Designing a nanobody against a 4-vinyl reductase domain protein

The target is a 4-vinyl reductase 4VR domain-containing protein from a Planctomycetota bacterium.

Target sequence: MFKAFKATSSEVEVDGRTVLAVTSGILVADVARELLESVGMVDIKPDGWYVQQMWLDAYRRIHDYLGADTLYSIGRRIPYSAQFPDEKMFDVPSALESIDVAYHMAHRGGEIGHYKYVEAGFDHYEIHCDNPYANEFDLGIIVSLVERFRGRLQFDVRYKQAAANPDEDNACVVEIVRV

Starting nanobody, numbered sequentially: QVQLVESGGGLVQAGDSLRLSCAASGRTSGTLAAGWFRQALGKEREFVAVINLFEGDTYYTDSVKGRFTISRDNAKNTVYLQMNSLKPEDTAVYYCARSNSFNLRVLQGPEAYNYWGQGTQVTVSS

A model of the two together, with the target as the first chain:
């Protein structure tokens, strides 16, 4: 069980490729970069490692100043910025399964939670998110991958359960259903 | 857990404009789209407009295209319907609604909405 924007320890780090999603492909990147800099995250390199709590602090400021829709937009950039196991991603379910793998590749130094893939039925998938990141960021990652791998198929992506009190329990369930 | 309150309805003349507001309160995280529906006396509730709250995409029923604009202010948790060039046929109770879904095609049906307001009356006299 994770609280929103709280790392499990000061030893947990996030890779620079993940942080760099803030700096490109979103409408408000300049302001978001300033918010990163406000917590001491400057000169981010793709191969660098950064204290997760500093990233989460910047993330909270982005949420509070720019809104949850900005976190969603950053989430949509993650599959293009962070390392994913691209060779194992060929359709919607395989791309969804890869989120947890990429998540663990992007972090080190302690407990970080998960993005658990569940096949709930034919063309019906769930991602069970239990981690310190905003539910809107999680949604952006999932929408981005579904759009990239759906081909001609149409899917609805929606919350089955959003966090009721993220400061105490940030878990959510996102549902992906063929329409 | 989400409460929606419409405002801005009233009685106007044909050709006038009105702006409806829908303020959301309570636990609004997890609502991904907002829509407006209307129900004229003796008729079924019909779709008017929808907005994706995160991407801003919109869709309108044909009879209001070019006259009505749906918009959002996410900081205020408020969705608006700007209604221009009003006609007597626009007379109805207008309801705002919110959904856990992003899919604008699905969102044209009232069954896709999880939360509904109480409605505000709009009356357009000729």
């Amino acid at each position: 069980m994770f609280k929103a924007f709280k790392a499990t320890s000061s030893e947990v780090e996030v890779d620079g490729r993940t942080v760099l999603a803030v700096t490109s492909g979103i409408l408000v990147a300049d302001v978001a970069r300033e918010l990163l800099e406000s917590v001491g995250m400057v000169d981010i390199k793709p191969d660098g490692w950064y204290v997760q709590q500093m990233w989460l602090d910047a993330y909270r400021r982005i949420h509070d100043y720019l809104g949850a829709d900005t976190l969603y937009s950053i989430g949509r950039r993650i599959p293009y910025s962070a390392q994913f196991p691209d060779e194992k991603m060929f359709d919607v379910p395989s791309a969804l399964e890869s989120i947890d793998v990429a998540y663990h590749m992007a972090h080190r130094g302690g407990e970080i939670g998960h993005y658990k893939y569940v096949e709930a039925g034919f063309d019906h998938y769930e991602i069970h998110c239990d981690n310190p990141y905003a539910n809107e960021f999680d949604l952006g990652i999932i929408v981005s991958l579904v759009e990239r791998f759906r081909g001609r198929l149409q899917f609805d992506v929606r919350y089955k359960q959003a966090a009721a009190n993220p400061d105490e329990d940030n878990a959510c369930v996102v549902e992906i259903v063929r329409v | 857990q989400v409460q929606l309150v419409e405002s801005g309805g009233g009685l106007v003349q044909a050709g006038d404009s009105l702006r409806l507001s829908c303020a959301a309160s309570g636990r609004t995280s997890g609502t991904l789209a907002a829509g407006w529906f209307r129900q004229a006396l003796g008729k079924e509730r019909e779709f008017v407009a929808v907005i994706n709250l995160f991407e801003g995409d919109t869709y309108y029923t044909d009879s209001v295209k070019g006259r009505f604009t749906i918009s959002r202010d996410n900081a205020k948790n408020t969705v608006y319907l700007q209604m221009n060039s009003l006609k007597p046929e626009d007379t109805a109770v207008y309801y705002c609604a919110r959904s856990n879904s992003f899919n604008l095609r699905v969102l044209q049906g009232p069954e896709a909405y999880n939360y509904w307001g109480q409605g505000t009356q709009v009356t357009v006299s000729s």

All structures and effects here come from comparing computed models, and none has been measured.

The first variant of the starting nanobody is G30S/F54I. G30 grazes the target's Y159 and A162, while F54 rests against its D69, Y72 and E136. The variant is predicted to keep about the same affinity, so the starting design remains the current lead. S30 stays peripheral and I54 packs only against target Y72, which suggests that the ring's wider reach is dispensable here.

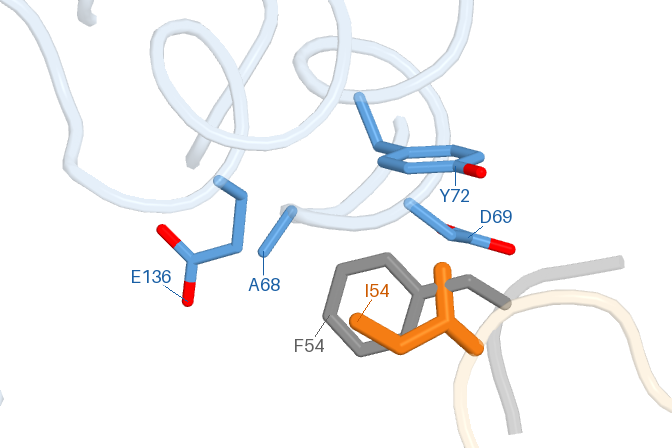
F54I beside target D69, Y72 and E136, with the old side chain gray, the new one orange and target residues blue. These views use one predicted model apiece and draw its polar contacts as dashes; some don't hold up in repeat predictions, and the text doesn't count them.

G30E/L32A changes the same glycine along with L32, which lies against target L139 and Y159. This variant is modelled to bind far more loosely and is set aside. It has no reliable placement on the target, so its contacts are unknown, but alanine may be too short to cover that hydrophobic patch.

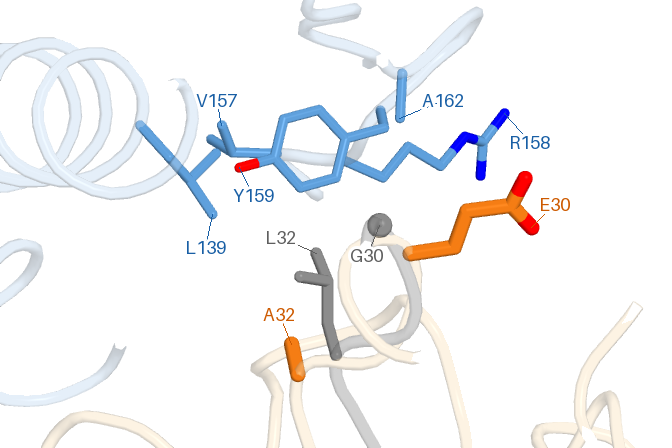
L32A and G30E near target L139, Y159 and A162.

L32N/N100D replaces that leucine together with N100, whose backbone hydrogen-bonds to the backbone of target Y159. Introducing the pair sharply decreases predicted affinity, and the binding mode is uncertain. A polar amide probably suits the leucine's patch poorly, though the new charge at binder position 100 could also contribute.

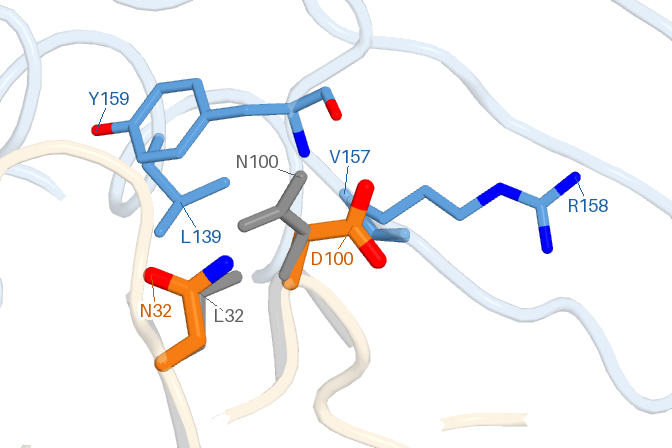
L32N and N100D overlaid on the current lead's pose, with target L139, R158 and Y159.

In E55D/F102R/R105L/G109P, two of the replaced residues make steady contacts. E55 hydrogen-bonds to target Y72 and forms a salt bridge with target R76, and F102 sits against the target's Y72, L139 and V143. Computed binding is much weaker, with no dependable structure. Putting a charge on a largely nonpolar surface is a plausible cause, as is shortening the acidic side chain.

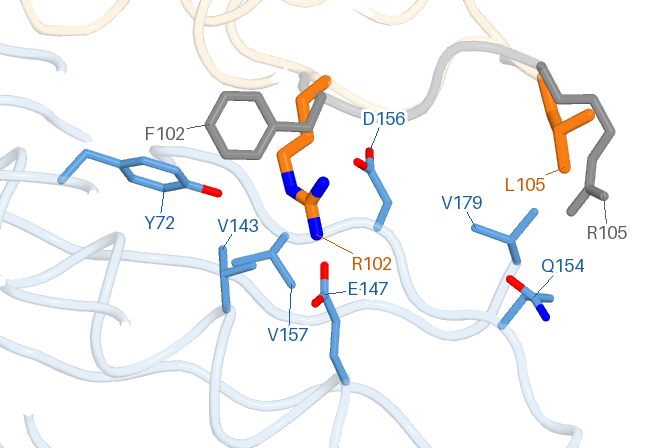
F102R and R105L with target Y72, V143, E147 and D156.

G30S/L53G/E55V/N103L alters the peripheral G30, the salt-bridging E55, L53, which has no steady target contact, and N103, which leans on target D156. Following these substitutions, the binder is expected to bind far more weakly. The model cannot place it with confidence. Valine cannot reproduce the glutamate's polar bonds, and glycine may loosen the CDR2 loop, but neither effect is isolated.

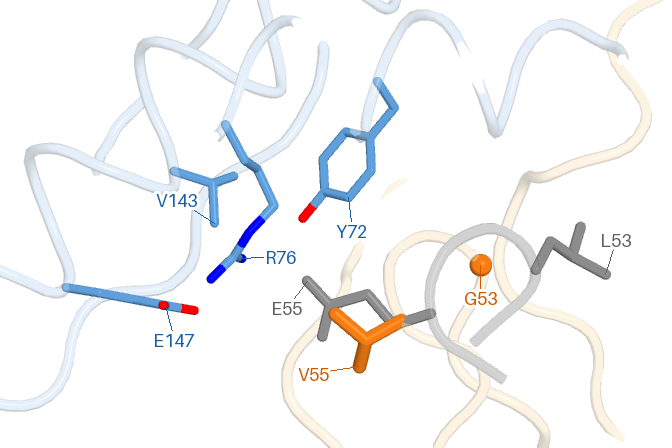
E55V and L53G overlaid on the current lead's pose, near target Y72, R76 and E147.

R27Y/L32F/E55D/S101A changes L32 and E55 together with R27, which contacts target A164 and bonds to its backbone, and S101, which hydrogen-bonds to target D156. Relative to the current lead, the predicted interaction is far weaker, and its geometry is unresolved. Alanine lacks the serine hydroxyl, and phenylalanine may be too bulky for the leucine's place.

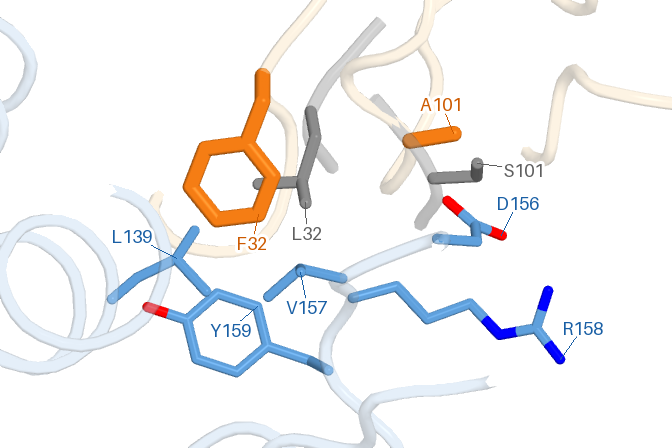
L32F and S101A with target L139, D156 and Y159.

R27Y/L32R again replaces the arginine beside target A164 and the leucine on target L139 and Y159. The variant is predicted to lose much of its affinity. No trustworthy complex emerges. Charge on the hydrophobic patch is a likely problem, although R27Y, shared with the previous variant, cannot be cleared.

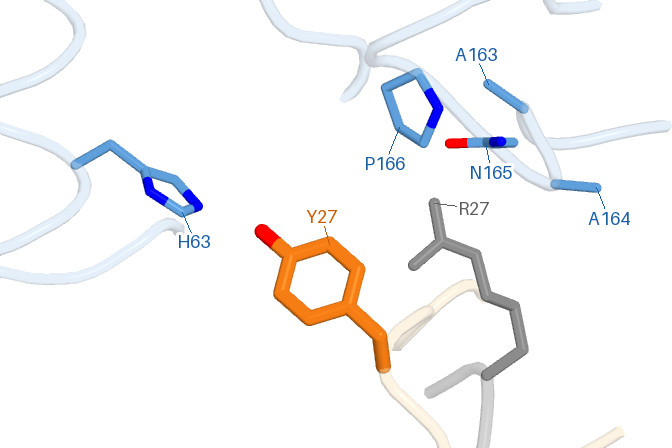
R27Y overlaid on the current lead's pose, beside target A163, A164 and N165.

F54K/E55W/S101K/R105L replaces two neighbours of target Y72, the serine bonded to target D156, and an arginine with no steady partner. This binder is modelled to hold the target far more loosely, in no well-defined orientation. Although each lysine might seem to complement a nearby target acid, such pairing probably cannot repay the loss of fitted packing and hydrogen bonds.

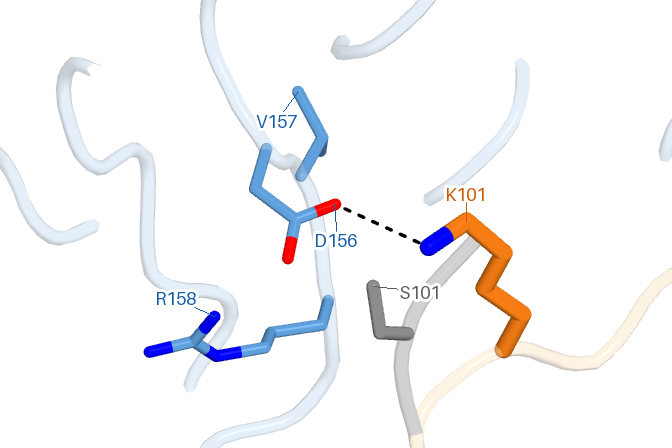
S101K beside target D156, V157 and R158.

F54L/F102Y changes two phenylalanines, the first lying on target D69, Y72 and E136 and the second on target Y72, L139 and V143. Introducing the pair increases predicted affinity, and this variant becomes the current lead. L54 retains target D69 and Y72. Y102 packs against target V143 and V157 and hydrogen-bonds to target E147, while its backbone bonds to target D156 and V157. The binder's N103 also gains a backbone bond to D156. The tyrosine plausibly helps seat CDR3 along the target strand, though the two substitutions are not tested separately.

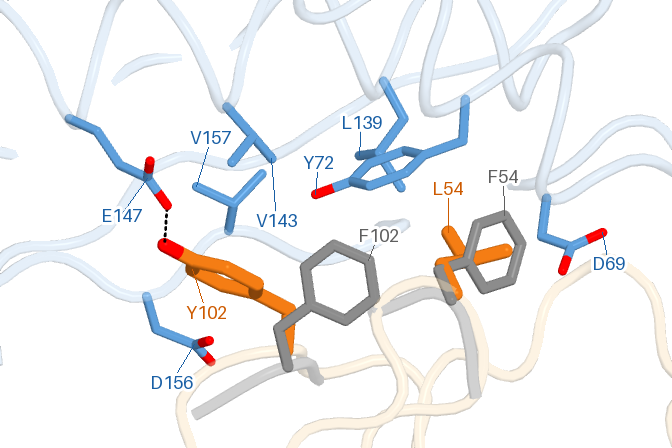
F102Y and F54L with target Y72, V143, E147 and V157.

L54F/E55D/N100S/Y102W changes both newly installed residues, along with E55, the partner of target Y72 and R76, and N100, now bonded twice to the backbone of target Y159. The computed result is much weaker binding. F54 regains target E136, and W102 keeps the backbone bonds while packing against target E147 instead of hydrogen-bonding to it. D55 and S100, however, only brush the target, so their lost bonds are the likeliest explanation.

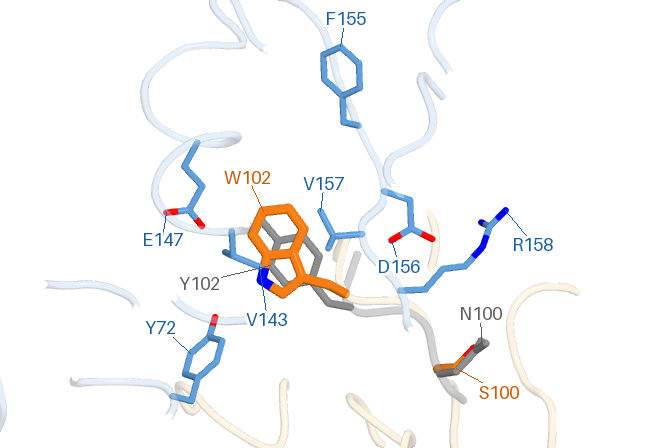
Y102W and N100S with target V143, E147, V157 and R158.

G30S/L32R/L54V/N100D alters the marginal G30, the leucine on target L139 and Y159, the leucine on target D69 and Y72, and the asparagine bonded to target Y159. Following these changes, the binder is expected to bind much more weakly, and its contacts cannot be assigned. L32R and N100D each appear in an earlier loss, which suggests that charge is unwelcome near target Y159.

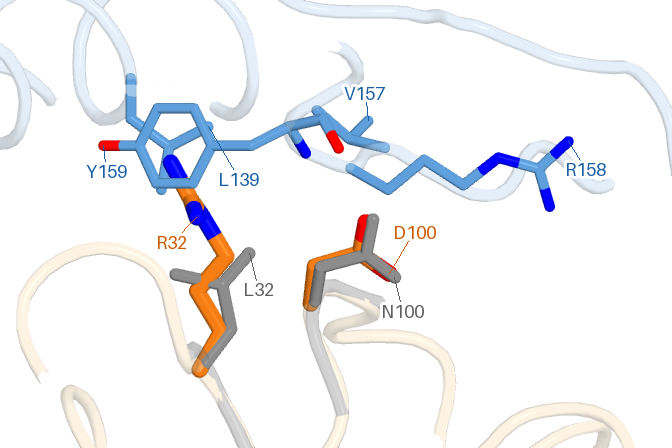
N100D and L32R overlaid on the current lead's pose, with target L139, R158 and Y159.

S29G/E55D/Y102S/V106P replaces the salt-bridging E55, the tyrosine on target V143 and V157, S29, which skims the target, and V106, which meets target D156 and V179. Relative to the current lead, the modelled interaction is far weaker and has no settled geometry. Serine would leave the aromatic site mostly empty, and proline may distort CDR3.

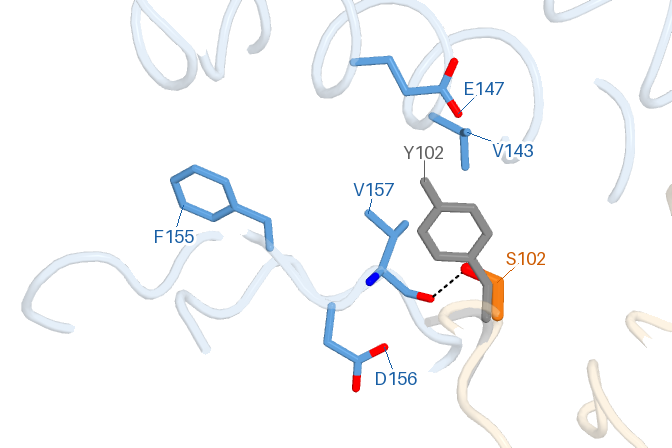
Y102S among target V143, E147 and V157.

L32W/N100I enlarges the leucine on target L139 and Y159 and removes the amide beside the Y159 backbone. The variant suffers a large loss of predicted affinity and cannot be positioned reliably. Tryptophan may crowd the patch, while isoleucine offers no side-chain hydrogen bond.

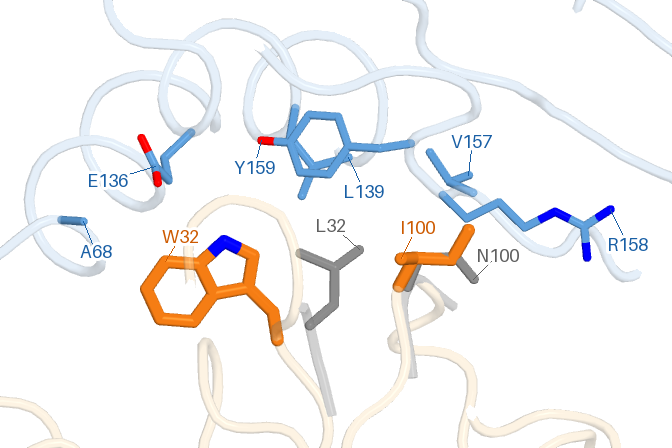
L32W and N100I with target E136, L139 and Y159.

R27W/L32I changes the same leucine and R27, which in the current lead touches target A164 and bonds to the backbone of target A163 and A164. This variant is predicted to bind more tightly and becomes the current lead. W27 lies across target A162, A163 and A164, keeping a bond to the A163 backbone, and the binder's S29 gains one there too. I32 preserves the leucine's contacts. Broader packing on the alanine loop may explain the gain, although isoleucine could also fit better.

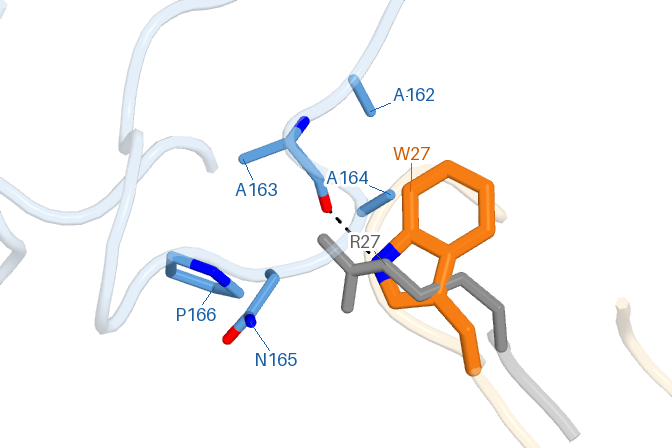
R27W beside target A162, A163 and A164.

W27R/N52R/L54F/Y102W replaces the tryptophan on that loop, an asparagine without steady target contact, the leucine on target D69 and Y72, and the tyrosine bonded to target E147. Introducing them increases predicted affinity, making this the current lead. F54 spans target D69, Y72, E136 and L139, W102 packs against target V143, E147 and V157 with its backbone bonds intact, and N103 gains contact with target F155. R27 packs only against target A164, and R52 finds no steady partner. Two salt bridges disappear, from binder E55 to target R76 and from binder R72 to target D69, but E55 also escapes the like charge of target E147.

Wider aromatic packing may outweigh the lost bonds, while the contacts do not explain what R52 contributes. Because L54F/Y102W also appears in a much weaker variant, that earlier loss probably reflects E55D or N100S, though the backgrounds differ.

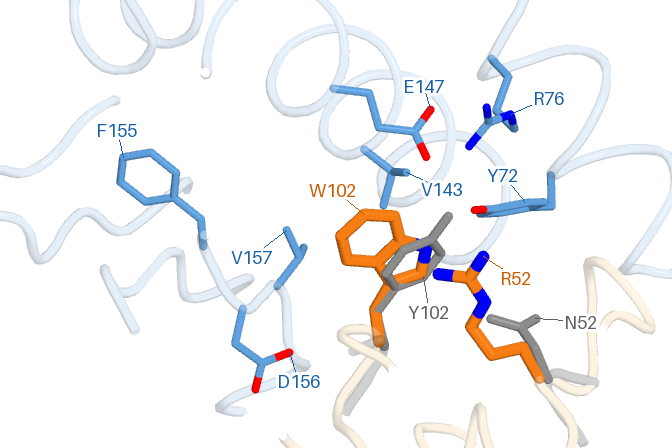
Y102W and N52R with target Y72, R76, V143, E147 and V157.

This design is the best overall, with a confidently modelled interface and far stronger predicted binding than the start. Its net substitutions are L32I/N52R/F102W.

Final sequence: QVQLVESGGGLVQAGDSLRLSCAASGRTSGTIAAGWFRQALGKEREFVAVIRLFEGDTYYTDSVKGRFTISRDNAKNTVYLQMNSLKPEDTAVYYCARSNSWNLRVLQGPEAYNYWGQGTQVTVSS

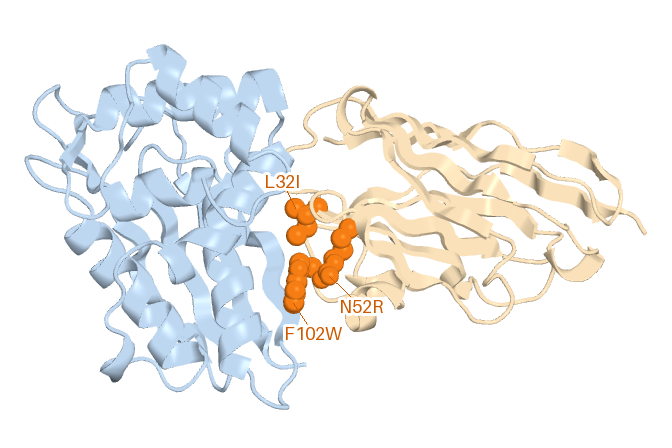
The final complex, with the target pale blue, the binder pale orange and side chains that differ from the start as orange spheres.

The predictions favor a binder with a large aromatic residue, tyrosine or tryptophan, at position 102 against target V143, E147 and V157, flanked by N100, S101 and N103 hydrogen-bonding along the target strand. They favor leucine or isoleucine at position 32 on target L139 and Y159, a hydrophobic side chain at 54 on target Y72, and glutamate at 55, long enough to bond to that same tyrosine. Position 27 accepts arginine or tryptophan beside the target's alanine loop.

They disfavor small, polar, charged or aromatic residues at binder position 32, arginine or serine at 102, and replacement of E55, N100 or S101. Since every variant combines substitutions, these preferences are inferences from the pattern of results.